The binder covered a face of the Paenibacillus immunity protein Imm1 built mostly from beta strands, where aromatic and aliphatic side chains lay among serines, glutamates and short loops. The binder was a nanobody (VHH), and all three of its CDR loops reached this surface. Every structure and outcome described here came from a computational model and should be read as a plausible prediction that no experiment has checked.

Target sequence: MIKSISIDAWNGATFKEEIVVNPTWTDTLSILRKLDGDKFTLVFFEVSDTDSALVGGGPEYFIVSITIDDSIYTLMNDKQGNSEIPLVAGGQLGNYCDNICIELIPMLEVIRYFYETGKLLELHKWKQE

Starting nanobody: EVQLLESGGGLVQPGGSLRLSCAASGFRLRLYGMSWVRQAPGKGPEWVSGILPIAGITYYAASVKGRFTISRDNSKNTLYLQMNSLRAEDTAVYYCARVNGAGFDPEDNPRGQGTLVTVSS

Modelled complex:
Amino acid sequence: MIKSISIDAWNGATFKEEIVVNPTWTDTLSILRKLDGDKFTLVFFEVSDTDSALVGGGPEYFIVSITIDDSIYTLMNDKQGNSEIPLVAGGQLGNYCDNICIELIPMLEVIRYFYETGKLLELHKWKQE
Amino acid sequence: EVQLLESGGGLVQPGGSLRLSCAASGFRLRLYGMSWVRQAPGKGPEWVSGILPIAGITYYAASVKGRFTISRDNSKNTLYLQMNSLRAEDTAVYYCARVNGAGFDPEDNPRGQGTLVTVSS
Repeated sequence: MIKSISIDAWNGATFKEEIVVNPTWTDTLSILRKLDGDKFTLVFFEVSDTDSALVGGGPEYFIVSITIDDSIYTLMNDKQGNSEIPLVAGGQLGNYCDNICIELIPMLEVIRYFYETGKLLELHKWKQE
Repeated sequence: EVQLLESGGGLVQPGGSLRLSCAASGFRLRLYGMSWVRQAPGKGPEWVSGILPIAGITYYAASVKGRFTISRDNSKNTLYLQMNSLRAEDTAVYYCARVNGAGFDPEDNPRGQGTLVTVSS
């Protein structure tokens, strides 16, 4: 069960954290669709002390990281990882291998499954960190 | 109130190892870019290492790459710097810093008070 979801909202060098407690899926979808890689760059899902999720980036590509029992898993696509895509997450510009840069629909699919079950959608590839 | 408290510095011989800690309070460390910066006596600050808030991506200055490892423990809200194969030129005060956004402003880049590492025979 998701206790809360938060999103950053940047204004220059400062930001506000916007929080929704006990979010519905409609709340969650609305927040995830805000990610634009500029004003809104990182969504945090709090489940417990050991389970959480992060979605960073936008508007086209996202990094998806899910933590279960303190183990961190990053969602992978089918690309070779031969190039990098610049994305902003947590207000920080980074260069991310293209094989972890996830498009909107797969991101939503994986996050919805996590929202409903607390588990990784095993049809996708995950890299344990 | 945002606070960063560095610890773990000390006197160590060349070739030795040391682990620095940075305890964060007032914010969730996992959600921010974090860095280690050092300042040797009589010199300006030098960026050492950084960690991004997602995907476990880390960066290192060329002078420390392969010898130093940045990491964090989300359950303890603590950032670490493992320093191996230490050299005399690593002698400095080490600070952890929270990297805020795109702007540079001392008020927007909180850092701790620092911990002294001395590498000497």

Residues are numbered sequentially along each chain, not by an antibody scheme. In the starting design, which was the first template, CDR1 lay against target Phe15, Leu42 and Phe44 and paired an arginine with target Glu17. CDR2 covered target Leu54, Val55, Ile63 and Tyr96, while CDR3 met target Ala13 and Gln92.

## Round 1: Y32M

The change Y32M, in CDR1, was predicted to stabilize the complex. Binder Tyr32 had rested against target Phe15 alone, whereas methionine reached both Phe15 and Trp10. A nonpolar side chain with no hydroxyl to accommodate probably suited these two rings better. This variant became the template.

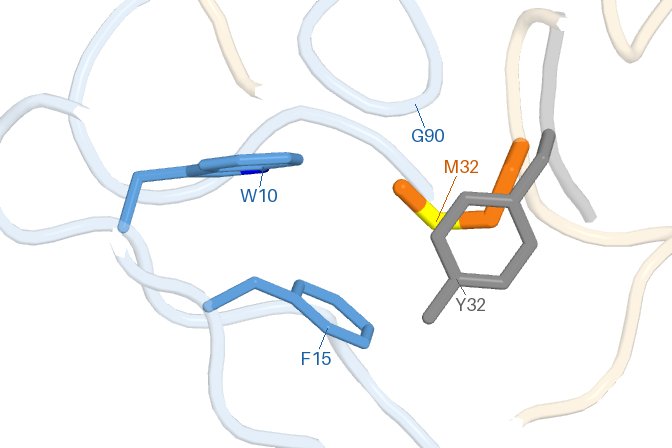
Y32M beside target Trp10, Phe15 and Gly90, with the old side chain in gray, the new one in orange and target residues in blue. Dashes in these pictures mark polar contacts in a single prediction; a bond that most other predictions lack is treated as absent in the text.

## Round 2: M32K

At the same position, M32K was strongly disfavored by the calculation. Methionine had lain against target Trp10 and Phe15, but with lysine the nanobody could not be placed reliably. The two side chains are similarly long and flexible, so the likely problem was a charge shielded from water at a nonpolar site. Met32 stayed.

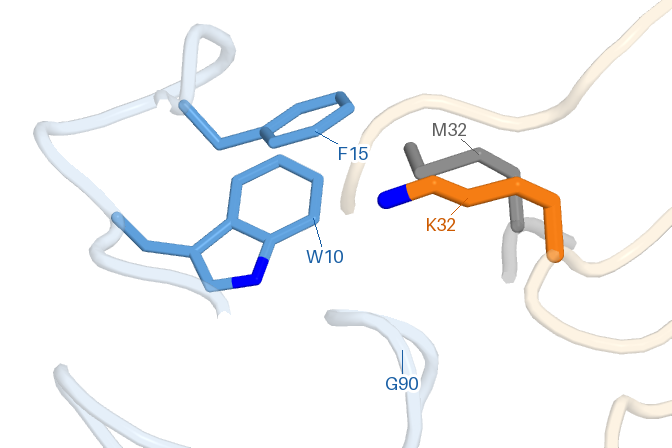
M32K with target Trp10, Phe15 and Gly90.

## Round 3: R28S and A102T

A variant combining R28S in CDR1 with A102T in CDR3 was predicted to bind much more weakly, and was dropped. In the template, binder Arg28 hydrogen-bonded to target Ser6, formed salt bridges with Glu17 and Glu46, and leaned on Phe44, while binder Ala102 only grazed target Gly91. The variant gave no dependable bound structure. Serine has neither the reach nor the charge of arginine, making R28S the likelier cause, although the changes were not separated.

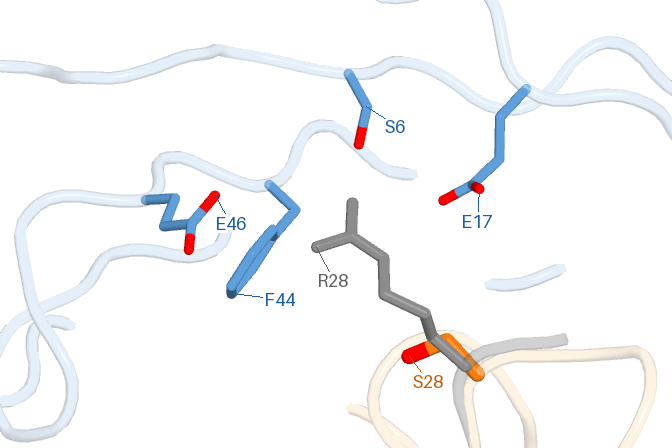
R28S with target Ser6, Glu17, Phe44 and Glu46.

## Round 4: I54Y

In CDR2, I54Y was predicted to destabilize the complex severely. Binder Ile54 had nestled among target Leu54, Val55, Ile63, Ser65 and Tyr96, and no trustworthy arrangement emerged with tyrosine there. This largely hydrophobic site probably lacked room for a long, rigid ring with a polar tip. The template kept isoleucine.

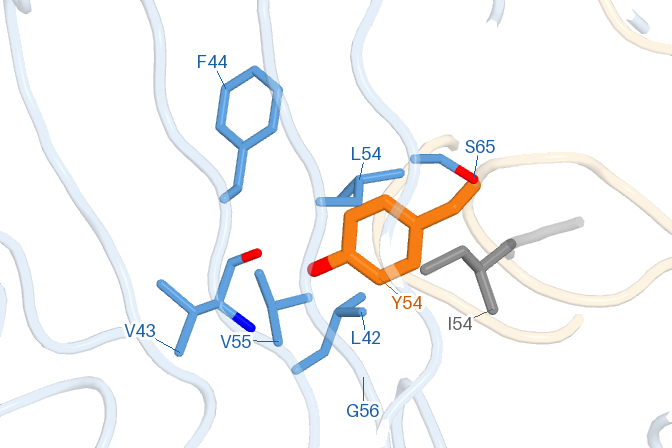
I54Y, with the variant laid onto the earlier design's pose, among target Leu42, Val43, Phe44, Leu54, Val55, Gly56 and Ser65.

## Round 5: V99N and A102P

Two CDR3 changes, V99N and A102P, were together favored by the calculation. Binder Val99 had simply touched target Gln92; asparagine kept that contact and added a hydrogen bond, as two amides readily can. Binder Pro102 made no lasting contact where alanine had brushed target Gly91, and binder Phe104 left target Gln92.

The gain may have come from the new bond, from proline stiffening the loop, or from both. Both changes entered the template.

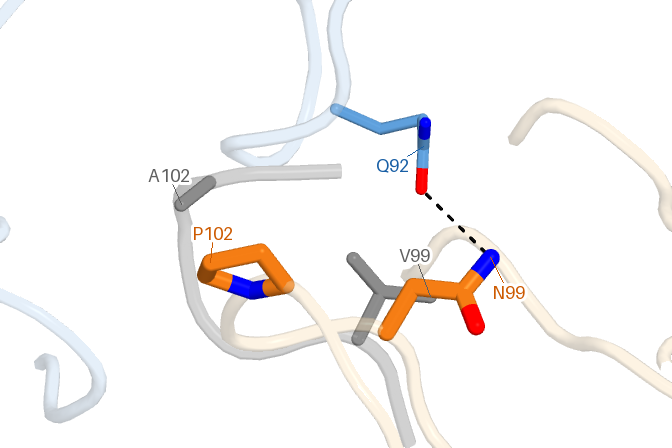
V99N and A102P with target Gln92.

## Round 6: L52Q

With L52Q in CDR2, the nanobody was predicted to bind more weakly. Binder Leu52 had spanned target Gln92 and Tyr96, but glutamine held only Gln92. Binder Ala55 also lost target Tyr96, and binder Asn100 lost target Trp10, although binder Arg28 gained a salt bridge to target Glu46. A polar amide was presumably a poorer neighbor for the tyrosine ring, and leucine was retained.

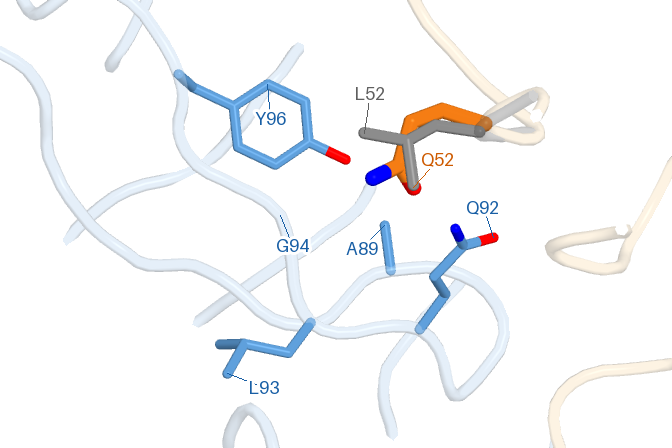
L52Q with target Ala89, Gln92, Leu93, Gly94 and Tyr96.

## Round 7: L52W

The calculation disfavored L52W, leaving the template unchanged. Tryptophan kept target Gln92, reached Leu93 and Gly94, and hydrogen-bonded to the Leu93 backbone, but it gave up Tyr96. Binder Pro53 and Asn100 also parted from target Ala89 and Trp10, respectively. The bulky ring's new contacts apparently did not repay the packing that was lost.

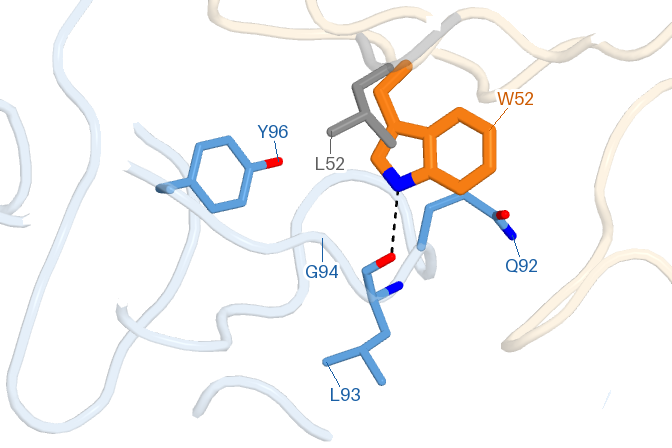
L52W with target Gln92, Leu93, Gly94 and Tyr96.

## Round 8: R28L and G56K

Pairing R28L in CDR1 with G56K in CDR2 was predicted to destabilize the complex greatly, and neither was kept. The model could not settle on a binding mode. Leucine could not have reproduced the bonds from binder Arg28 to target Ser6 and Glu17, and lysine added bulk where binder Gly56 had just skimmed target Glu129. Either change could have been responsible.

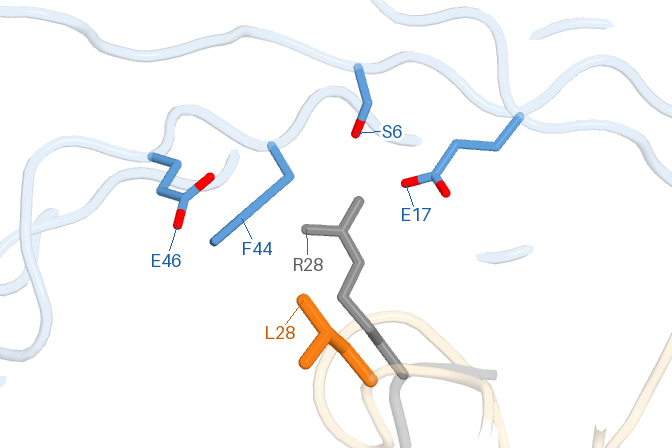
R28L with target Ser6, Glu17, Phe44 and Glu46.

## Round 9: R98M and D108L

The CDR3 changes R98M and D108L were heavily disfavored by the calculation and discarded. Binder Arg98 had only grazed target Phe15, and methionine found no steady partner. Binder Asp108 had sat against target Ala13, which leucine scarcely reached. Binder Asn100 lost both its contact with target Trp10 and its hydrogen bond to the Ala13 backbone, though binder Arg28 gained target Glu46. The two charged residues may have supported the shape of CDR3, but their separate roles were not resolved.

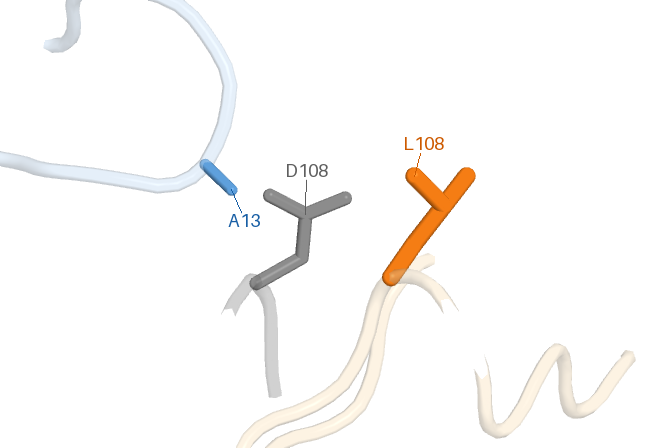
D108L with target Ala13.

## Round 10: R28H

Weaker binding was predicted for R28H. Histidine made no persistent contact, whereas arginine had engaged target Ser6, Glu17 and Phe44. Binder Arg30 also lost its hydrogen bond to target Ser52, and binder Asn100 left target Trp10. Histidine is shorter and mostly neutral, which suggested that this site rewarded length and positive charge. Arg28 remained.

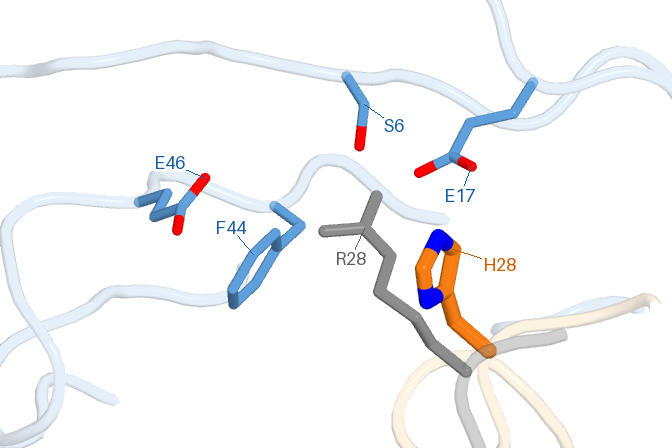
R28H with target Ser6, Glu17, Phe44 and Glu46.

## Round 11: N100R

The CDR3 change N100R was predicted to destabilize the complex markedly. Binder Asn100 had fitted against target Trp10 and Ala13 and hydrogen-bonded to the Ala13 backbone. Arginine merely brushed Trp10, Gly12 and Ala13, and a salt bridge gained between binder Arg28 and target Glu46 did not compensate. The short amide seemed better matched to a backbone so close by, and it stayed.

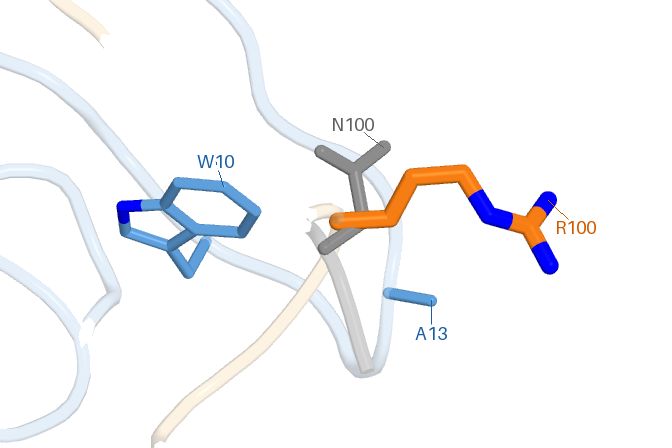
N100R with target Trp10 and Ala13.

## Round 12: I57M

In CDR2, I57M left predicted binding about the same. Methionine lay against target Tyr96 just as isoleucine had, so either nonpolar side chain appeared adequate. Binder Leu52, Pro53 and Asn100 lost their respective contacts with target Tyr96, Ala89 and Trp10, and the contacts did not explain why this cost so little. The template kept Ile57.

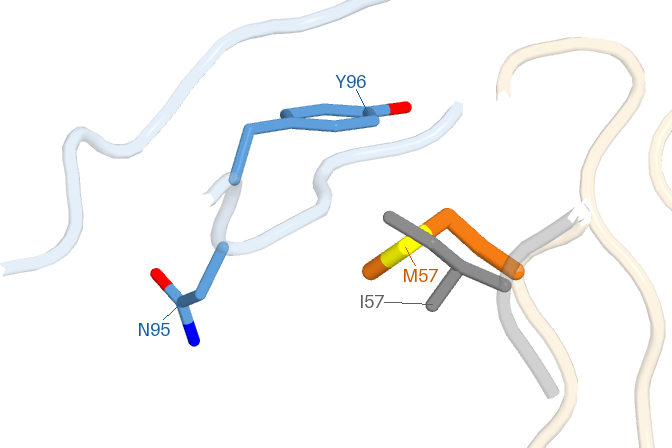
I57M with target Asn95 and Tyr96.

## Round 13: G56K

Carrying G56K alone, the nanobody was predicted to bind far more weakly. Glycine had hardly reached target Glu129, while lysine pressed against Glu129 and Ile72 without forming a salt bridge. Neighboring binder Ala55 lost target Tyr96. Glycine permits backbone angles that other residues resist, so a side chain here may have distorted the CDR2 turn. Gly56 was retained.

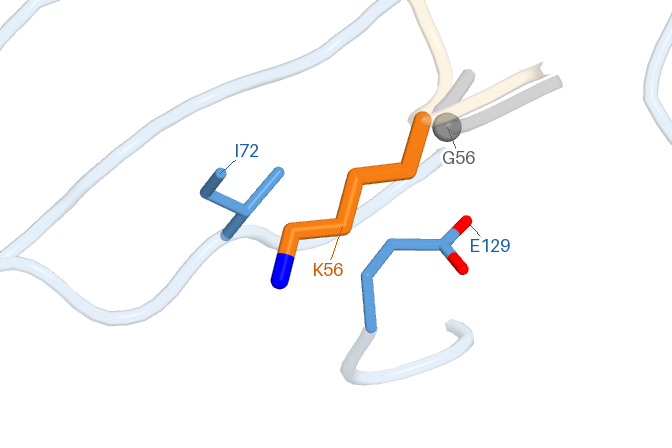
G56K with target Ile72 and Glu129.

## Round 14: G56S and N99V

The calculation strongly disfavored G56S combined with the reversion N99V, and the template stood. Serine touched target Glu129, and valine kept contact with target Gln92 but lost the hydrogen bond. Binder Pro102 gained target Trp10 and Gly91, and binder Phe104 gained Ala13, while binder Arg30, Ala55 and Asn100 lost their links to target Ser52, Tyr96 and Trp10, respectively. The Ala55 loss echoed G56K, although the penalty could not be divided between the two changes.

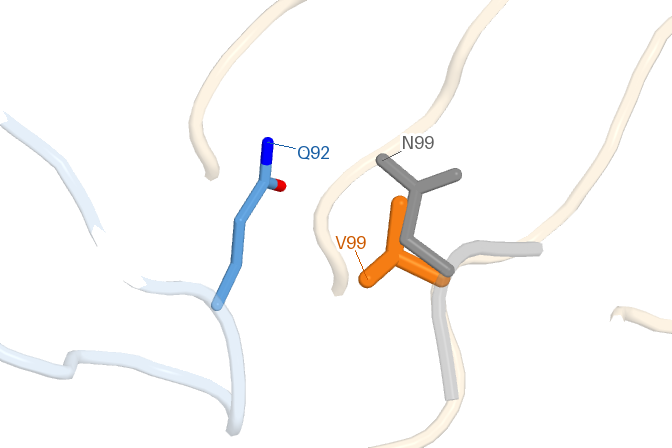
N99V with target Gln92.

## Round 15: L52Y and N100R

Together, L52Y and N100R were predicted to destabilize the complex and were not adopted. Tyrosine kept target Gln92 and Tyr96, added Gly94 and hydrogen-bonded to the Asn95 backbone. Arginine lay against target Trp10 and bonded to the backbone of Gly12 instead of Ala13. Binder Tyr59 switched its hydrogen bond from target Asn95 to Gln92, binder Asn99 lost its own bond to Gln92, and binder Ala55 left target Tyr96.

The penalty was smaller than for N100R alone, so tyrosine may have partly compensated in this setting.

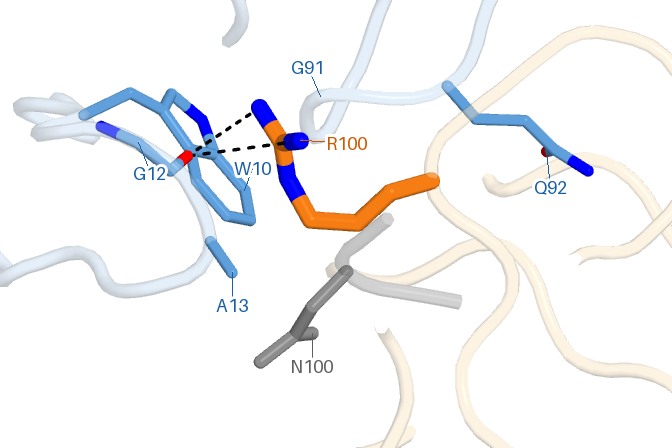
N100R with target Trp10, Gly12, Ala13, Gly91 and Gln92.

## Round 16: L52I and N100S

Much weaker binding was predicted for L52I with N100S, so both were set aside. Isoleucine preserved leucine's contacts with target Gln92 and Tyr96. Serine still touched target Ala13 but lacked asparagine's backbone hydrogen bond and its contact with Trp10. Binder Arg28 meanwhile traded its bond to target Ser6 for a salt bridge with Glu46. The contacts pointed toward N100S, without excluding a cost from isoleucine's different branching.

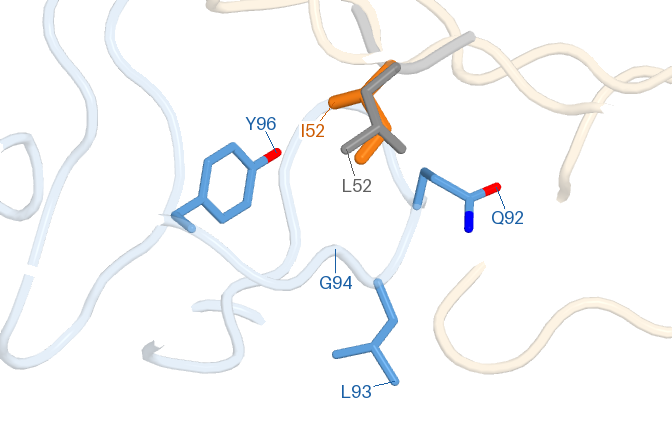
L52I with target Gln92, Leu93, Gly94 and Tyr96.

## Round 17: M32F

With M32F in CDR1, the nanobody was predicted to bind more tightly. Phenylalanine met the same target residues as methionine, Trp10 and Phe15, while binder Pro53 lost target Ala89. The gain therefore probably reflected a better fit: a rigid ring could sit against aromatic partners without tyrosine's hydroxyl or lysine's charge. This variant became the template.

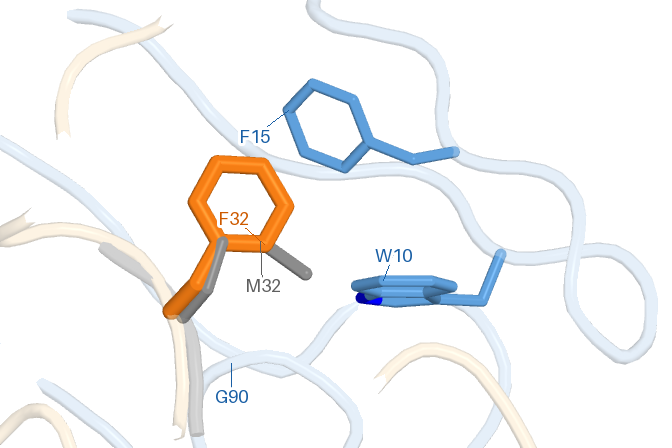
M32F with target Trp10, Phe15 and Gly90.

## The resulting design

The best design came from round 17. It differed from the start by Y32F, V99N and A102P, and was predicted to bind far more tightly, with a confidently modelled interface.

Final nanobody: EVQLLESGGGLVQPGGSLRLSCAASGFRLRLFGMSWVRQAPGKGPEWVSGILPIAGITYYAASVKGRFTISRDNSKNTLYLQMNSLRAEDTAVYYCARNNGPGFDPEDNPRGQGTLVTVSS

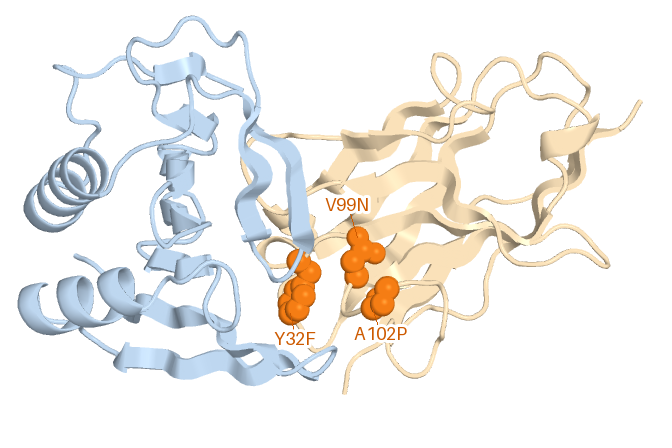
The whole final complex, with the target in pale blue, the binder in pale orange and the side chains that differ from the start as orange spheres.

Against Imm1, the predictions favored well-fitted nonpolar side chains on the binder: phenylalanine at 32 against target Trp10 and Phe15, isoleucine at 54 in the site around target Val55 and Ile63, and leucine at 52 across target Gln92 and Tyr96. Binder position 57 accepted isoleucine or methionine. Among polar residues, they favored binder Arg28 reaching target Glu17 and Phe44, binder Asn100 bonding to the target Ala13 backbone, and binder Asn99, introduced together with Pro102, bonding to target Gln92.

The predictions disfavored lysine at binder position 32, tyrosine at 54, glutamine or tryptophan at 52, and every replacement tried for Arg28 or Asn100. They also argued against giving binder Gly56 a side chain or making Arg98 and Asp108 both nonpolar, perhaps because those residues held the loops in the shapes that this surface required.